An antibody Fv against a ribbon-helix-helix protein

The starting design is an antibody Fv that sits along a strand, a loop and the start of a helix in its target, a ribbon-helix-helix domain-containing protein from Campylobacterota. All structures and outcomes here are computed predictions, plausible but untested by experiment.

Target sequence: MDLIISIKGVRIKAKRLDNEFYEFIKEDLAKSGVDFNRDNSVEAIFTAYLRLAAKVHDYDKEIENIINEIES

Starting design: VH: QVQLQQSGPEVVKPGASVKMSCKASGYLSLIHAMHWVRQKPGQGLDWIGYIFIGSGETDYDEKFKGKATLTSDTSTSTAYMELSSLRSEDTAVYYCARIPEFNWFTDAFAYWGQGTLVTVSS VL: DIVMTQSPDSLAVSLGERVTMNCKSSQSLFDEDSGKYDLAWYQQKPGQSPKLLIYWASTRASGVPDRFSGSGSGTDFTLTISSVQAEDVAVYYCQQDKSGITFGGGTKLEIK

Numbering is sequential along each chain. Binder residues are marked VH or VL, and unmarked residues belong to the target.

VL D31 and VL D33 form salt bridges with K13, the latter also with R11, while VL D38 and VL D97 pair with K15. In CDR-H3, VH W104 and VH F105 cover I12, A14, L17 and F21. R16 lies among the rings of VH H35, VH Y50 and VH F52 and pairs with VH D107. Further along, VH S55 and VH E57 hydrogen-bond to D18 and N19, respectively.

Round 1 tries VH G54S, at a CDR-H2 position with no steady target contact. Swap in serine and the design ends up a stronger predicted binder. The serine makes no steady contact either, so any benefit may come from restraining the loop. This variant becomes the current lead.

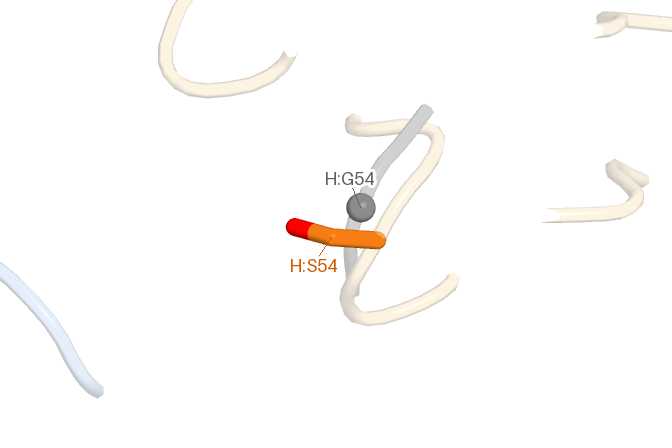
VH G54S, with no target residue near enough to draw; close-ups show the old side chain in gray, the new in orange and target residues in blue. Throughout, dashed lines are the polar contacts of just the one model drawn; some don't hold up in repeat predictions, and the text doesn't count them.

Round 2 combines VH D107H, VL D33S and VL I101E. The VH aspartate pairs with R16, the VL aspartate pairs with R11 and K13, and the isoleucine grazes R16. With these swaps, affinity is expected to fall sharply. The new glutamate bridges to R16, but the histidine and serine merely rest against the target. Giving up three salt bridges for one probably suits this basic surface poorly.

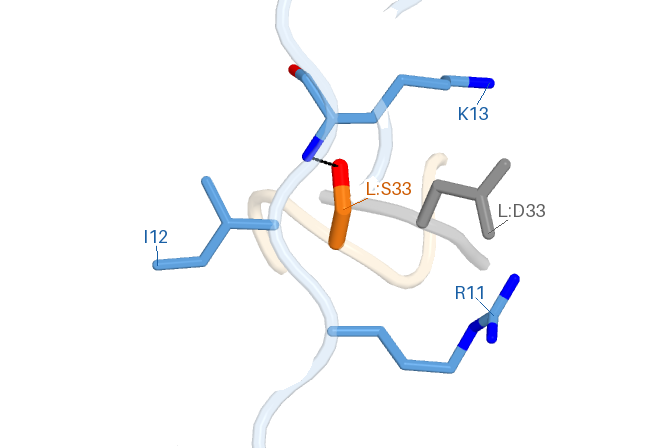
VL D33S with R11, I12 and K13, the old binder laid onto the new pose.

Round 3 makes VH M34I in CDR-H1, where methionine has no lasting contact with the target. Judged against the current lead, the variant's predicted hold is looser. Isoleucine has none either, so the contacts leave the loss unexplained.

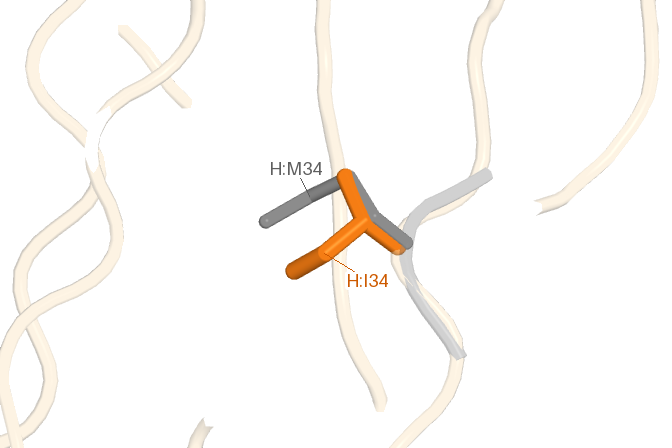
VH M34I, with no target residue close enough to draw.

Round 4 brings VH W104Y, VH F105Y and VL S34Q. The tryptophan lies against A14, L17 and F21, the phenylalanine spans I12 to A14, and the serine brushes R11 and K13. Make these swaps and the modelled binder comes out weaker. VH Y104 keeps a backbone hydrogen bond with K15 but misses F21, VH Y105 touches only I12, and the glutamine bonds to the K13 backbone. Tyrosines may be too polar for this patch, though no swap is isolated.

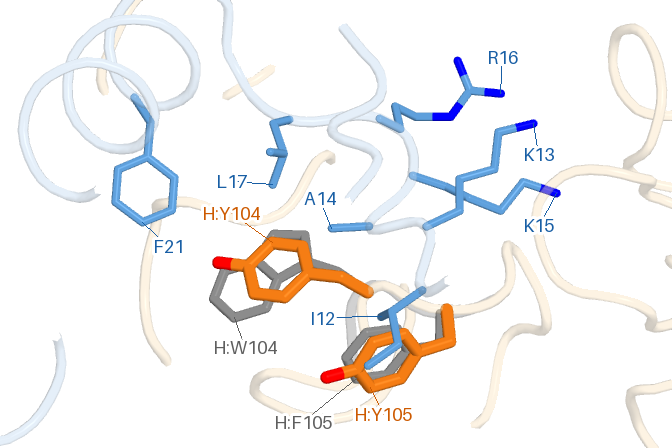
VH W104Y and VH F105Y with I12 through L17 and F21.

Round 5 tests VH A33Y, replacing an alanine that just reaches R16. With tyrosine here, predicted affinity drops steeply. The new ring lies against R16, but VH H35 loses that residue and VH F52 loses both R16 and L17. The added bulk seems to crowd the arginine's existing partners.

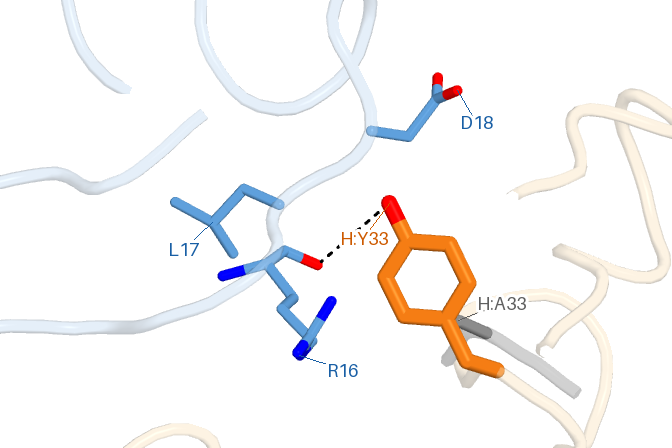
VH A33Y with R16, L17 and D18.

Round 6 joins VH F52Y, VH F105S and VL D33Q. The two phenylalanines cover R16 to D18 and I12 to A14, respectively, and the aspartate pairs with R11 and K13. Beside the current lead, this variant's computed hold is far looser. The tyrosine hydrogen-bonds to the target backbone but gives up packing against R16 and L17, the serine hardly reaches the target, and the glutamine replaces two salt bridges with a hydrogen bond to K13. Lost packing and lost charge could both contribute.

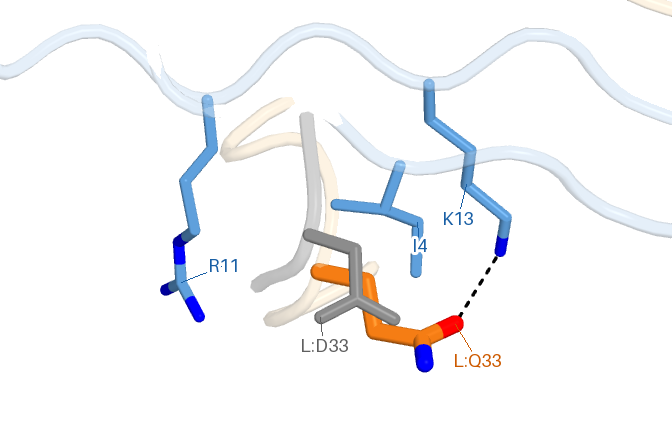
VL D33Q with I4, R11 and K13.

Round 7 changes only the ring lying across R16, L17 and D18, with VH F52K. Put in lysine and the binder is predicted to end up much weaker. It gains a salt bridge to D18 and a hydrogen bond to the R16 backbone, but no longer packs against R16 or L17, and VH H35 also leaves R16. The polar links apparently cannot replace a flat, nonpolar face.

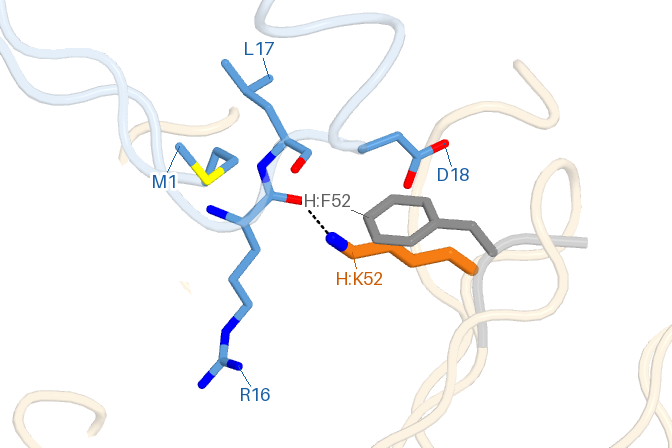
VH F52K with M1, R16, L17 and D18.

Round 8 replaces the same ring over R16 to D18 through VH F52Q. In that event, affinity is expected to decrease greatly. Glutamine bonds to the R16 backbone and touches D18, again without the ring's other packing. Since it is neutral, lysine's charge is unlikely to be the whole explanation for the previous round.

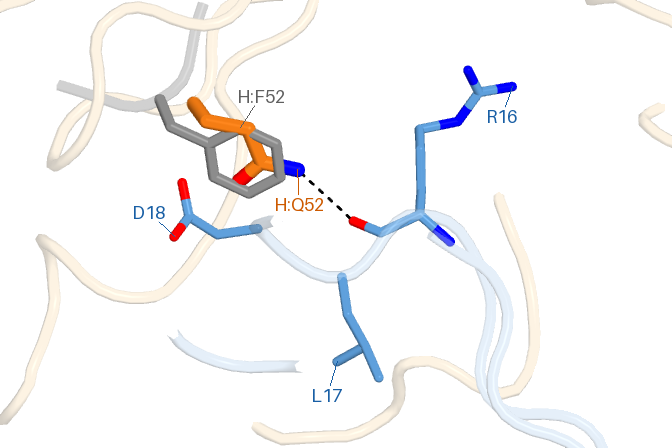
VH F52Q with R16, L17 and D18.

Round 9 makes VH P100D, at a CDR-H3 proline without steady target contact. Against the current lead, the predicted hold is neither appreciably firmer nor looser, and the swap is not kept. The aspartate finds no partner, while VH W104 loses A14 and VH F105 loses K13 and A14. Those particular contacts appear dispensable.

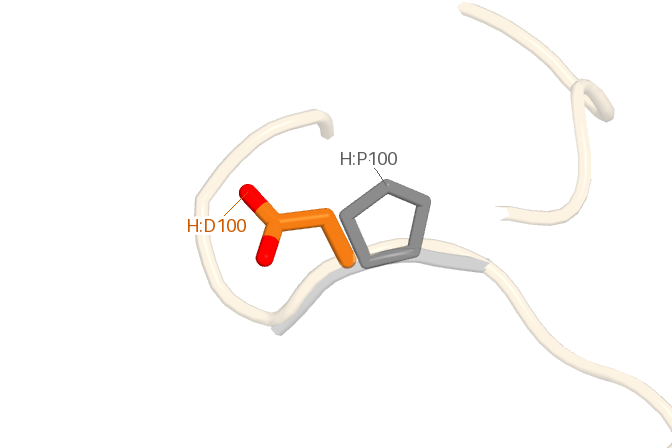
VH P100D, with no target residue close enough to draw.

Round 10 combines VH H35D, VH E57H and VL D97M. The histidine rests on R16, the glutamate bonds to N19 near the like-charged D18, and the aspartate pairs with K15. Swap in all three and predicted binding is much like that of the current lead, which stays. VH D35 bridges to R16 and VH H57 hydrogen-bonds to D18, while VL M97 only skims K15 and VH F52 slips off L17. Gains and losses may cancel.

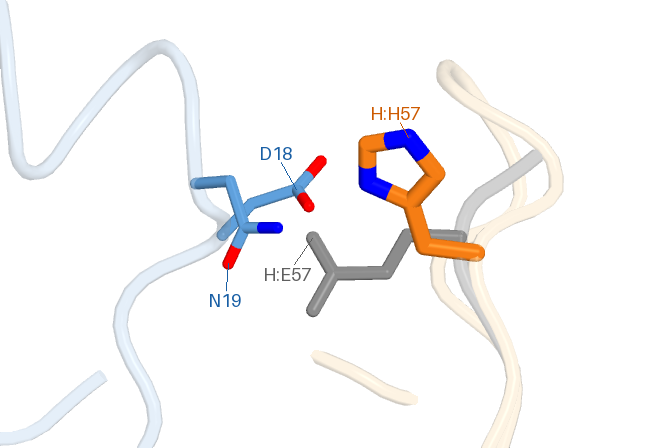
VH E57H with D18 and N19.

Round 11 applies VH F52Q, VH F105R and VH D107N, replacing the rings over R16 to D18 and I12 to A14 and the acid paired with R16. Affinity is then predicted to fall a long way. No reliable pose emerges, so new contacts cannot be assigned, although VH F52Q is already costly alone.

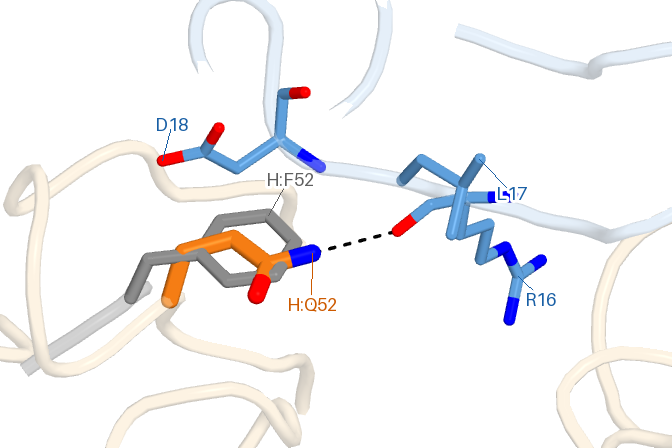
VH F52Q with R16, L17 and D18.

Round 12 introduces VH D107E, VL S34D and VL Y37Q. The aspartate pairs with R16, the serine grazes R11 and K13, and the tyrosine has no steady contact. Compared with the current lead, the modelled hold is firmer. VH E107 keeps the R16 salt bridge, VL D34 settles against K13, and VL Q37 stays off the target. VL D33 gains a backbone hydrogen bond with R11, while VL D97 loses one with K15. Extra negative charge beside the basic strand may help, but the credit cannot be divided. All three swaps pass into the current lead.

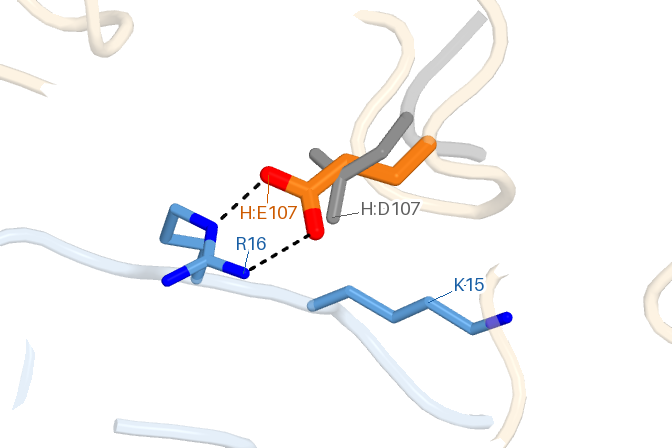
VH D107E with K15 and R16.

Round 13 tries VH S29A, VH P100D and VL E32S. Of the old residues, only the glutamate reaches the target, lightly, at R11. Make these swaps and the design is expected to bind about like the current lead, so they are set aside. VL S32 also just brushes R11. VH H35 loses R16 and VH W104 loses F21, suggesting that neither contact is essential.

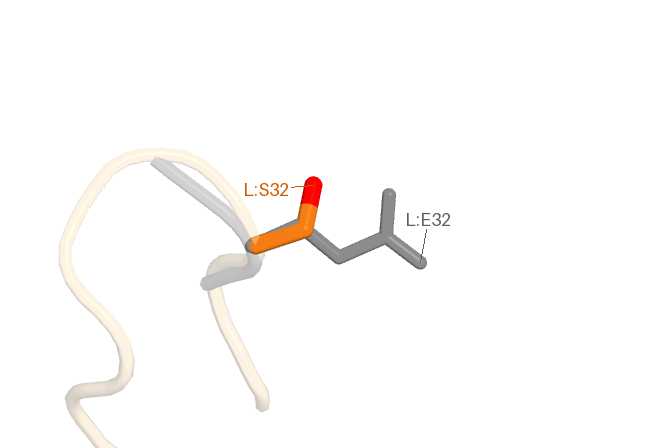
VL E32S, with no target residue close enough to draw.

Round 14 groups VH I31R, VH F52H and the reversal VH E107D. The isoleucine touches F21, the phenylalanine covers R16 to D18, and the glutamate pairs with R16. With this set, computed affinity decreases. The arginine retains F21 and adds salt bridges to D18 and E20, and the aspartate still pairs with R16. The histidine keeps L17 and D18 but trades packing against R16 for a bond to its backbone. That trade is a plausible cause, though the other swaps may contribute.

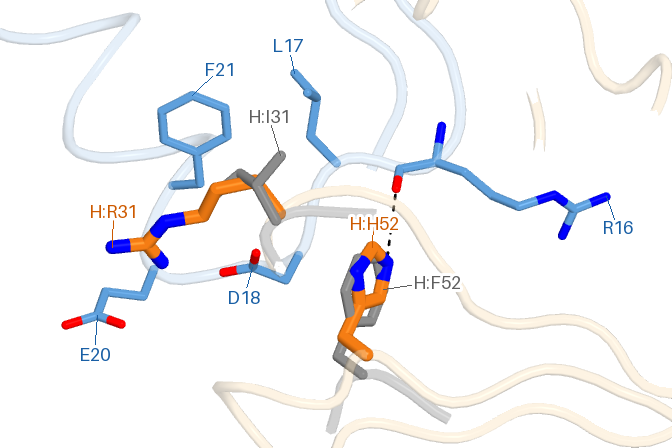
VH F52H and VH I31R with R16, L17, D18, E20 and F21.

Round 15 makes VL K98L in CDR-L3, where lysine has no lasting target contact. Judged against the current lead, the predicted hold is about the same, and the lysine stays. Leucine also goes without a partner, which probably explains the indifference.

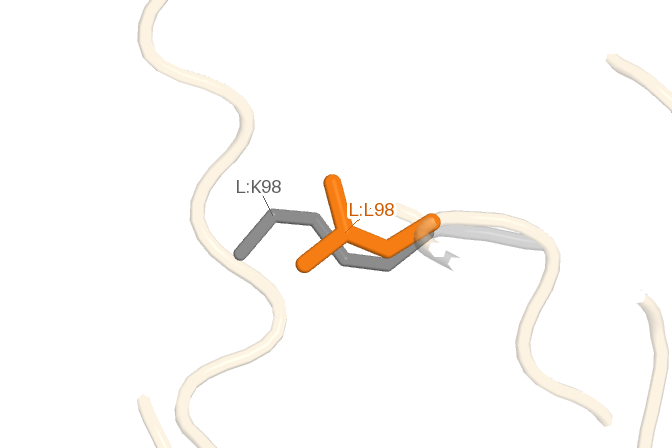
VL K98L, with no target residue close enough to draw.

Round 16 tests VH F52G, at the ring spanning R16, L17 and D18. Swap in glycine and the modelled binder ends up weaker. Glycine scarcely reaches D18 and VH H35 loses R16, although VH D59 gains a salt bridge to R16 and VH S55 leans on D18. These new contacts may partly offset the missing ring.

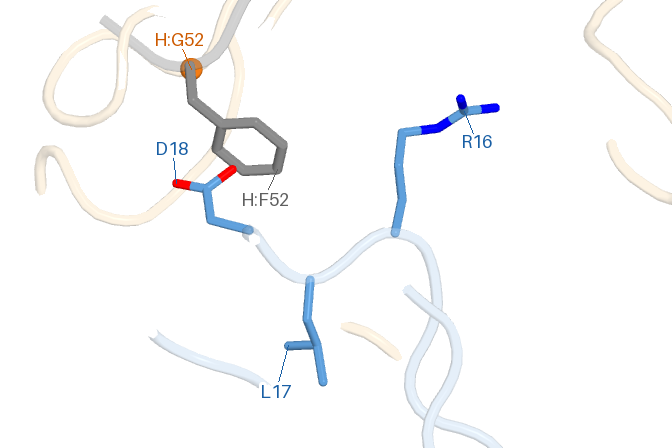
VH F52G with R16, L17 and D18.

The best design overall is the lead from round 12, carrying VH G54S, VH D107E, VL S34D and VL Y37Q. It is predicted to bind far better than the starting design, with moderate confidence in the modelled interface.

Final design: VH: QVQLQQSGPEVVKPGASVKMSCKASGYLSLIHAMHWVRQKPGQGLDWIGYIFISSGETDYDEKFKGKATLTSDTSTSTAYMELSSLRSEDTAVYYCARIPEFNWFTEAFAYWGQGTLVTVSS VL: DIVMTQSPDSLAVSLGERVTMNCKSSQSLFDEDDGKQDLAWYQQKPGQSPKLLIYWASTRASGVPDRFSGSGSGTDFTLTISSVQAEDVAVYYCQQDKSGITFGGGTKLEIK

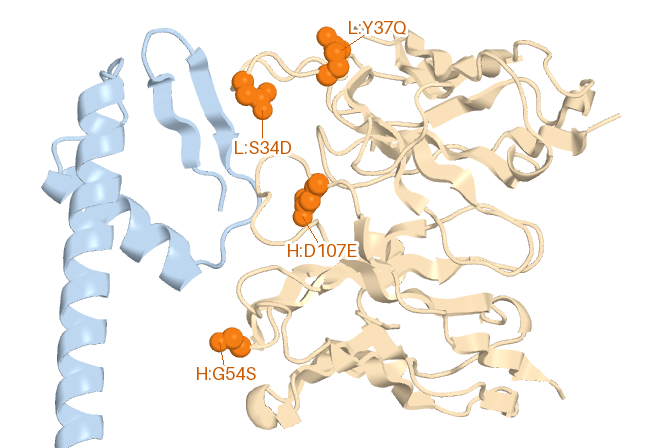
The whole final complex, with the target in pale blue, the binder in pale orange and side chains that differ from the start as orange spheres.

The predictions favor a binder that meets this target's basic residues with acids and its nonpolar surfaces with aromatic rings. Aspartates at VL 31, 33, 34, 38 and 97 face R11, K13 and K15, and an acid at VH 107, glutamate in the best design, pairs with R16. The clearest preference is for phenylalanine at VH 52, across R16 to D18. Tryptophan at VH 104 and phenylalanine at VH 105 also appear favored, though that evidence comes from combined swaps. Outside the direct contacts, serine is preferred to glycine at VH 54, and methionine to isoleucine at VH 34.

The same predictions argue against a bulky ring at VH 33, against polar replacements for the interface rings, and, less directly, against removing the acids at VL 33 and VH 107. A new salt bridge or hydrogen bond is no assurance of better predicted binding here, especially when it costs the packing of VH F52 against R16.